Client: How can a nanobody grip a site where greasy side chains sit among charged ones and polar strand backbone? The target is a ribonuclease HI family protein from a Chloroflexota bacterium.

Target sequence: MTGKRLTIRSDGASLGNPGPAAIGVVVEDESGRAVAEIWRRIGEATGNRAEYLALIAGLEQAAKFGAESVNLKLDSQLIVRQLKGEYKSRELKPLYEQALRLLKRFTFFTIEHVSSRDNRIAHALAKRALRRRY

Starting nanobody: QVQLQESGGGLVQPGGSLRLSCAASGRTFTIVQGSWFRQAPGKEREFVATANWLIGKAFYADSVQGRFTVSRDNAKNTVYLQMNSLKPEDTAVYYCAILVRTRSGITPPYWGQGTQVTVSS

Folding the sequences together gives this model.
């Protein structure tokens, strides 16, 4: 039962600023079970762009599952502040607007900052993608 | 536990206005999102509007955009739906749903019982 309330944990990683980058995403059901894991390279990106692309991938997957509600758990304080309207960046604005357009497709959504410890699986997935060359 | 009481429905002529209220009572909390849905006879429940105060944004179904407004009054723990320029197709039972923040975090949504809105031509 891919549920109507899903939790998205996401992380972006970059080996430079910009540099080779990847995303890691876990989509969990209400019981905390992973119903999707996403990890892949995204080419050259800064860390902040990688973080947004990870979030966007998670939101797209939750929408594909037909979720009614999404809980966002991010360890990027910058993205959390931007989504709450507390910070703006011209460079990140297109990604911010894309994330916002996806969020409005859900009946309910929440956003919270979480510690790196609580985001360990998403981080590991992003790192795996960076190590995978072939 | 949070309990919701909807009010403000009734019969109104096309072009008229109504304000629906969704009063929340219970333990200490802050309303962080308020949403409205409606269901006409023989149809599925459809989204009407939401205000998400975690990001300071509101979203509306295309059919009500520009005519309906969601707001809240934290002192009264109440979410409102202001409905202007009402049309017969707005006739439905309207349901509110809220998310609240407590000491334990943000809860699953609480749903109201519904209030009838009838727009007669």
């Amino acid at each position: 039962m891919t549920g109507k309330r899903l939790t998205i944990r996401s992380d972006g990683a970059s080996l430079g600023n910009p540099g080779p980058a990847a995303i890691g995403v876990v989509v969990e059901d209400e019981s905390g079970r992973a119903v999707a894991e996403i990890w892949r390279r995204i080419g050259e990106a800064t860390g902040n762009r990688a973080e947004y692309l990870a979030l966007i991938a998670g939101l797209e997957q939750a929408a594909k599952f037909g979720a009614e509600s999404v809980n966002l758990k991010l360890d990027s304080q910058l993205i959390v502040r931007q989504l709450k309207g507390e910070y703006k960046s011209r460079e990140l604005k297109p990604l911010y607007e894309q994330a916002l357009r996806l969020l409005k497709r859900f009946t309910f959504f929440t956003i919270e900052h979480v510690s790196s410890r609580d985001n360990r699986i998403a981080h590991a997935l992003a790192k795996r993608a960076l190590r995978r060359r072939y | 536990q949070v309990q919701l009481q909807e009010s403000g429905g009734g019969l109104v002529q096309p072009g008229g206005s109504l304000r629906l209220s969704c009063a929340a009572s219970g333990r200490t909390f802050t309303i962080v999102q308020g949403s409205w849905f409606r269901q006409a006879p023989g149809k599925e429940r459809e989204f009407v509007a939401t205000a998400n105060w975690l990001i300071g944004k509101a979203f509306y179904a295309d059919s009500v955009q520009g005519r309906f407004t969601v707001s809240r009054d934290n002192a009264k723990n109440t979410v409102y739906l202001q409905m202007n320029s009402l049309k017969p197709e707005d006739t439905a039972v309207y349901y509110c749903a809220i998310l609240v923040r407590t000491r334990s975090g943000i809860t699953p949504p609480y749903w109201g019982q519904g209030t009838q809105v009838t727009v007669s031509s």

Consultant: It has to cover nonpolar surface without leaving buried polar groups unpaired. All the structures and outcomes here are computed predictions about the interface, not measurements.

Client: What does L99P in the binder's CDR3 do?

Consultant: It is predicted to impair binding. L99 rests against target F108, and with proline the complex cannot be modelled reliably. Proline may both remove that contact and strain the backbone.

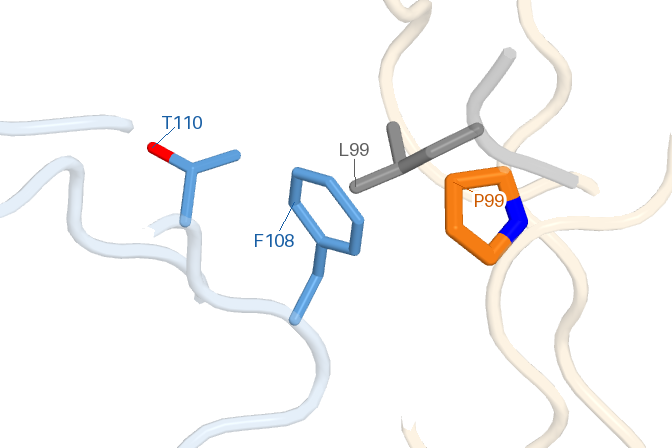
L99P near target F108 and T110, with the old side chain gray, the new one orange and target residues blue. In every panel, a dashed line is a polar contact in that particular model; the discussion ignores those that don't recur across predictions.

Client: And I55F with A97V?

Consultant: The modelled interaction gets weaker. In CDR2, I55 touches target L83, K84 and F109, while A97 in CDR3 meets target F108. The mutant has no dependable placement. Either larger side chain could crowd its neighbours.

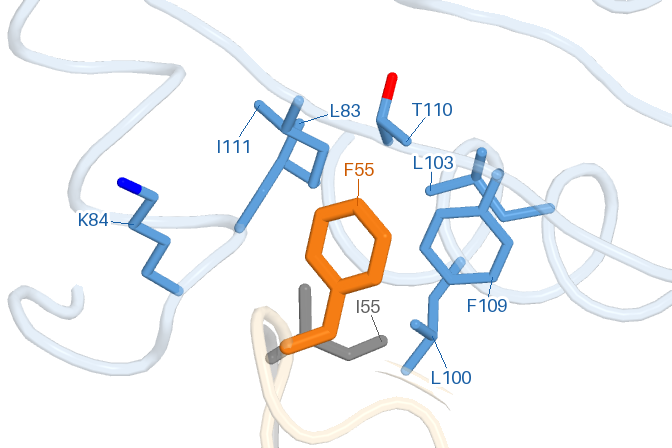
I55F, overlaid on the earlier pose, near target L83, K84 and F109.

Client: What about Q33S with N52V?

Consultant: This pair is expected to reduce affinity. Q33 in CDR1 hydrogen-bonds to the backbone of target T107 and F109, and N52 in CDR2 to that of F109. No clear binding mode emerges afterwards. Serine may be too short and valine's side chain cannot hydrogen-bond, but their effects aren't separated.

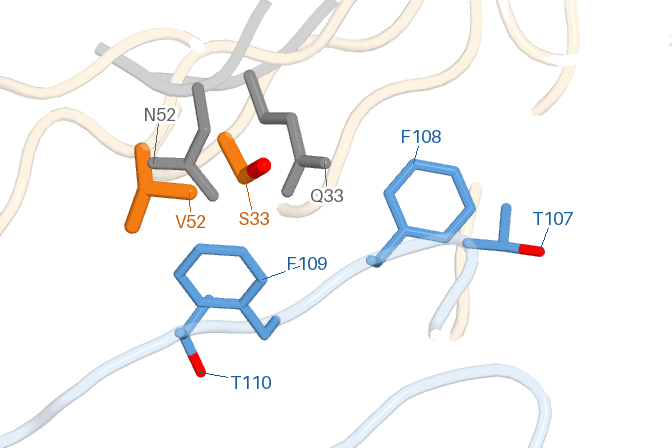
Q33S and N52V beside target T107, F108 and F109.

Client: Suppose the only mutation is N52W?

Consultant: That is predicted to improve binding, and it becomes the baseline. Tryptophan gives up the backbone hydrogen bond but keeps touching target F109 and reaches L103 and K104 too. The broad ring probably buries enough surface to repay the loss.

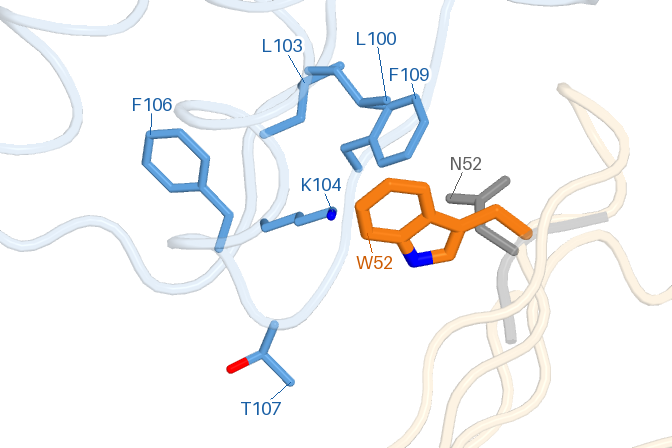
N52W among target L103, K104 and F109.

Client: How does adding K57M and F59E in CDR2 fare?

Consultant: The modelled interaction gets stronger, so both are kept. K57 only grazes target Y96 and L100, whereas methionine settles against L100. E59 keeps phenylalanine's contact with target K104 and adds a salt bridge. Both make chemical sense, though neither is tested alone. Meanwhile, binder W52 loses target L103, and binder I55 loses target K84.

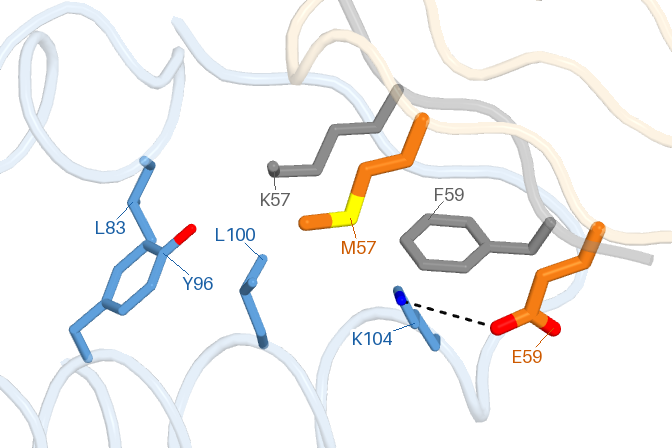
K57M and F59E with target Y96, L100 and K104.

Client: What happens with L99M?

Consultant: It is predicted to be harmful. Both side chains touch target F108 and T110, and binder M57 even gains target K104, so the contacts don't explain it. Leucine stays.

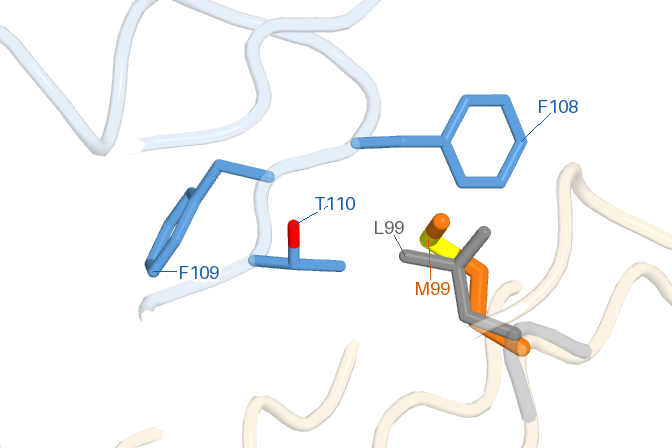
L99M beside target F108, F109 and T110.

Client: And two tryptophans, Q33W and L54W?

Consultant: They are expected to reduce affinity sharply. In the baseline, Q33 bonds to the target backbone and L54 leans on target T110. The mutant finds no trustworthy arrangement. Lost hydrogen bonds, excess bulk or both could be responsible.

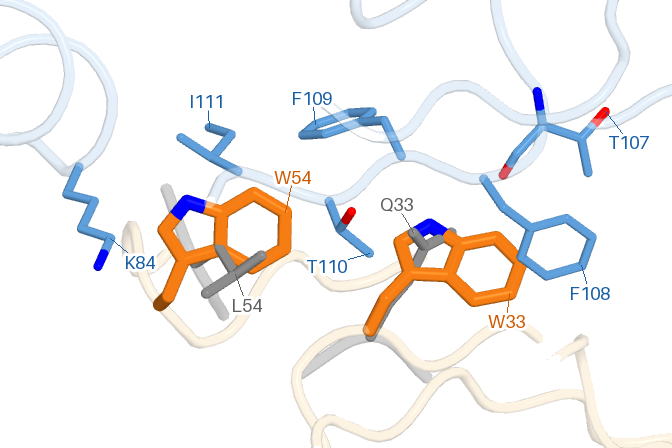
L54W and Q33W, overlaid on the earlier pose, near target T107, F109 and T110.

Client: What if W52N restores the asparagine?

Consultant: The reversal is predicted to impair binding. The hydrogen bond to target F109 returns, but position 52 loses target K104. Binder M57 shifts from target L100 to K104 and F109, and binder I55 regains target K84. Tryptophan stays, its coverage again apparently worth more than the bond.

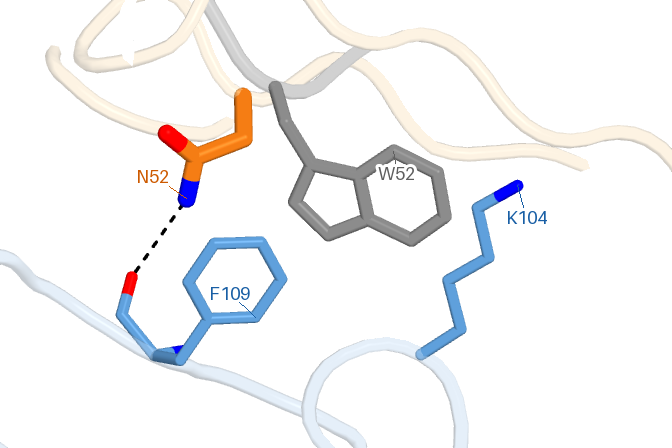
W52N with target K104 and F109.

Client: How about I55L with R101Q?

Consultant: The modelled interaction gets much weaker. I55 nestles against target L83 and F109, while R101 in CDR3 only brushes target I111. The mutant's position is too uncertain to read contacts from, so neither mutation can take the blame alone.

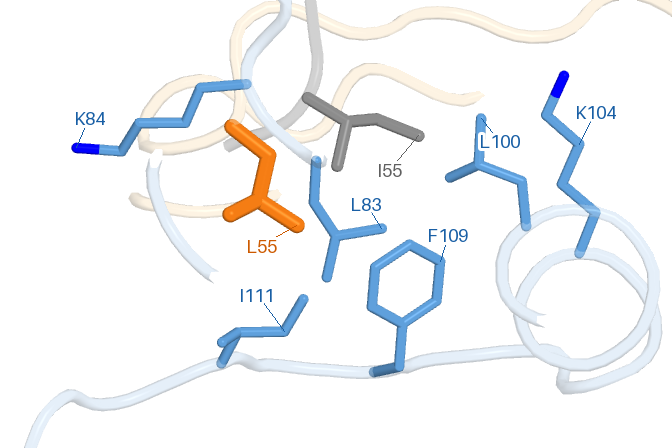
I55L near target L83, F109 and I111.

Client: And I55S by itself?

Consultant: It is predicted to be very harmful, and no convincing complex forms in the model. Small, polar serine presumably cannot replace isoleucine against the hydrophobic target residues L83 and F109.

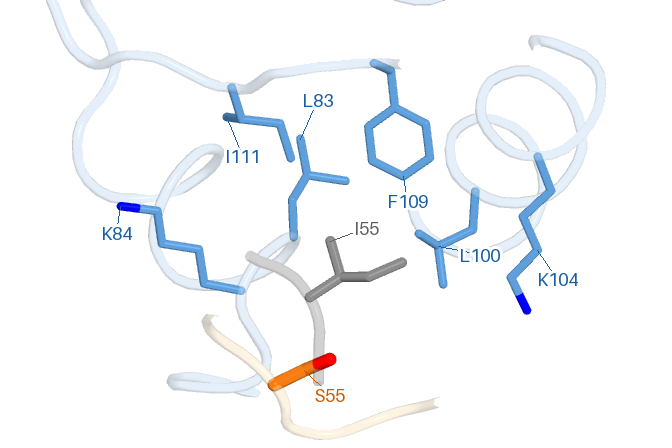
I55S, overlaid on the earlier pose, near target L83 and F109.

Client: What of L54V with T107Y, in the binder's CDR2 and CDR3?

Consultant: Together they are predicted to be harmless but no help, so the baseline stands. Valine loses leucine's contact with target T110 and merely skims K84, F109 and I111. Binder residue 107 hardly reaches target R5 in either form. This suggests that leucine's contact contributes little.

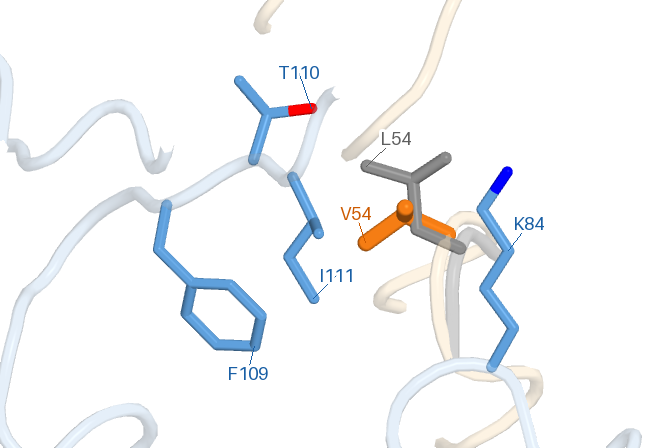
L54V near target K84, F109, T110 and I111.

Client: What does P108V do to CDR3?

Consultant: It is expected to reduce affinity greatly. Proline lies against target R5, while valine makes no lasting contact. Binder Q33 also loses its bond to target F109, and binder I106 and W111 lose target T110 and F108, respectively. New contacts elsewhere, including binder T107 with target T110, don't compensate. Proline may hold the loop in a shape that its neighbours depend on.

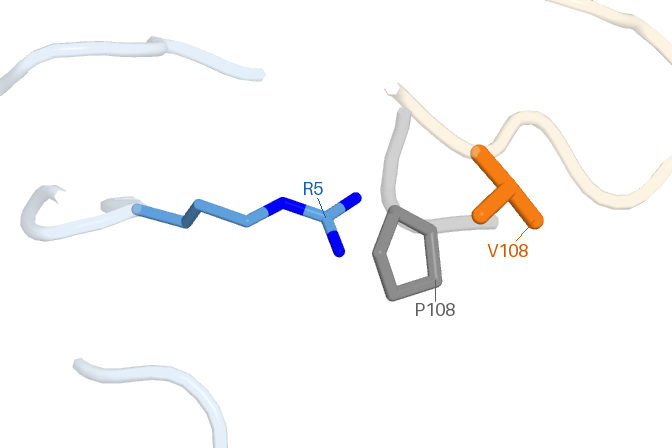
P108V beside target R5.

Client: And I106H with P109T in the same loop?

Consultant: That mutant is predicted to impair binding severely. I106 covers target T110 and P109 meets target F108, but the mutant cannot be placed with confidence. Added polarity or a changed loop shape could explain it.

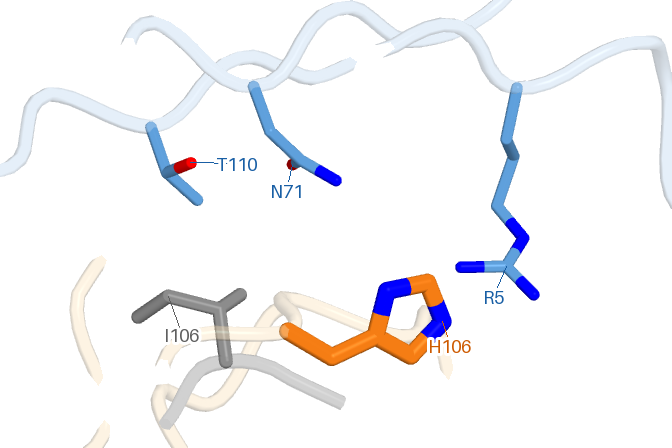
I106H, overlaid on the earlier pose, near target R5, N71 and T110.

Client: What about L54Q?

Consultant: The modelled interaction gets much stronger, and this becomes the baseline. Where leucine touches target T110, glutamine lies against target I111 and hydrogen-bonds to its backbone. Its amide probably satisfies a backbone group in a way that leucine and valine cannot.

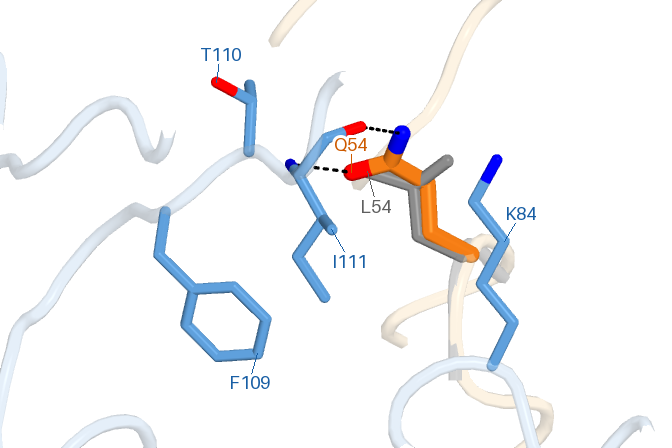
L54Q with target T110 and I111.

Client: And I55L alone, on that baseline?

Consultant: It is predicted to be harmful. Leucine keeps target F109 but loses L83, although binder Q54 gains target K84. Since leucine and isoleucine are similar in size and greasiness, shape seems to matter here. Isoleucine stays.

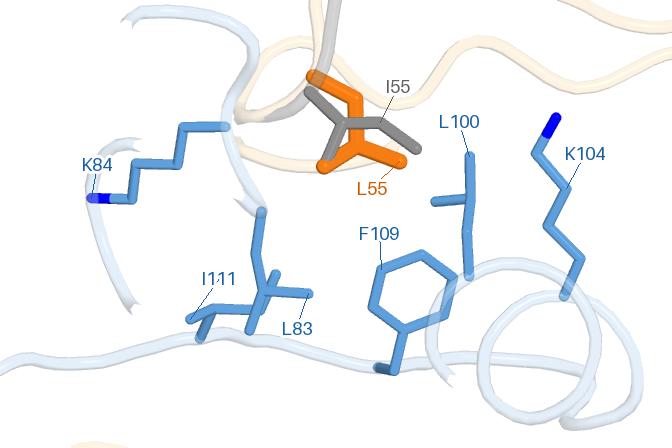
I55L near target L83, K84 and F109.

Client: Which design comes out best overall?

Consultant: The one carrying N52W, L54Q, K57M and F59E. It is predicted to bind far better than the starting nanobody, with a confidently modelled interface.

Final sequence: QVQLQESGGGLVQPGGSLRLSCAASGRTFTIVQGSWFRQAPGKEREFVATAWWQIGMAEYADSVQGRFTVSRDNAKNTVYLQMNSLKPEDTAVYYCAILVRTRSGITPPYWGQGTQVTVSS

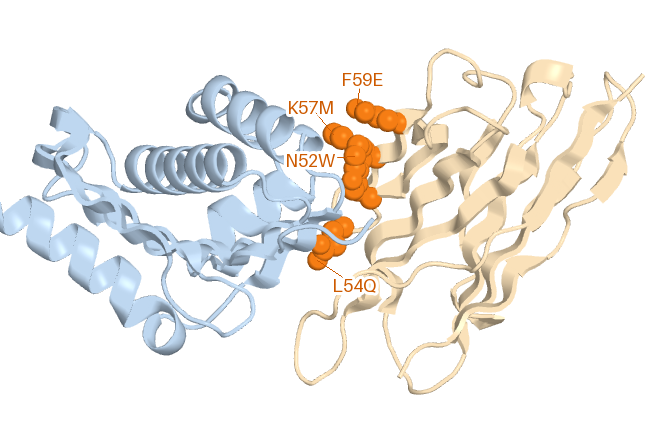
The whole final complex, with the target pale blue, the binder pale orange and side chains that differ from the start as orange spheres.

Client: So what does this target want from a binder?

Consultant: The predictions favor hydrogen bonds to its strand backbone, surrounded by close nonpolar contact. Glutamines at binder positions 33 and 54 supply the bonds, the former to target T107 and F109, the latter to I111. CDR2 does best with a broad aromatic at 52 and isoleucine at 55, both against target F109. Methionine at 57 and glutamate at 59 are favored as a pair, facing target L100 and K104. Binder A97, L99, P109 and W111 surround target F108, while binder I106 and P108 meet target T110 and R5.

The predictions argue against replacing binder P108, shrinking or reshaping I55, and swapping L99 for proline or methionine. Changing binder Q33, A97, I106 or P109 also looks risky, though that evidence comes only from paired mutations.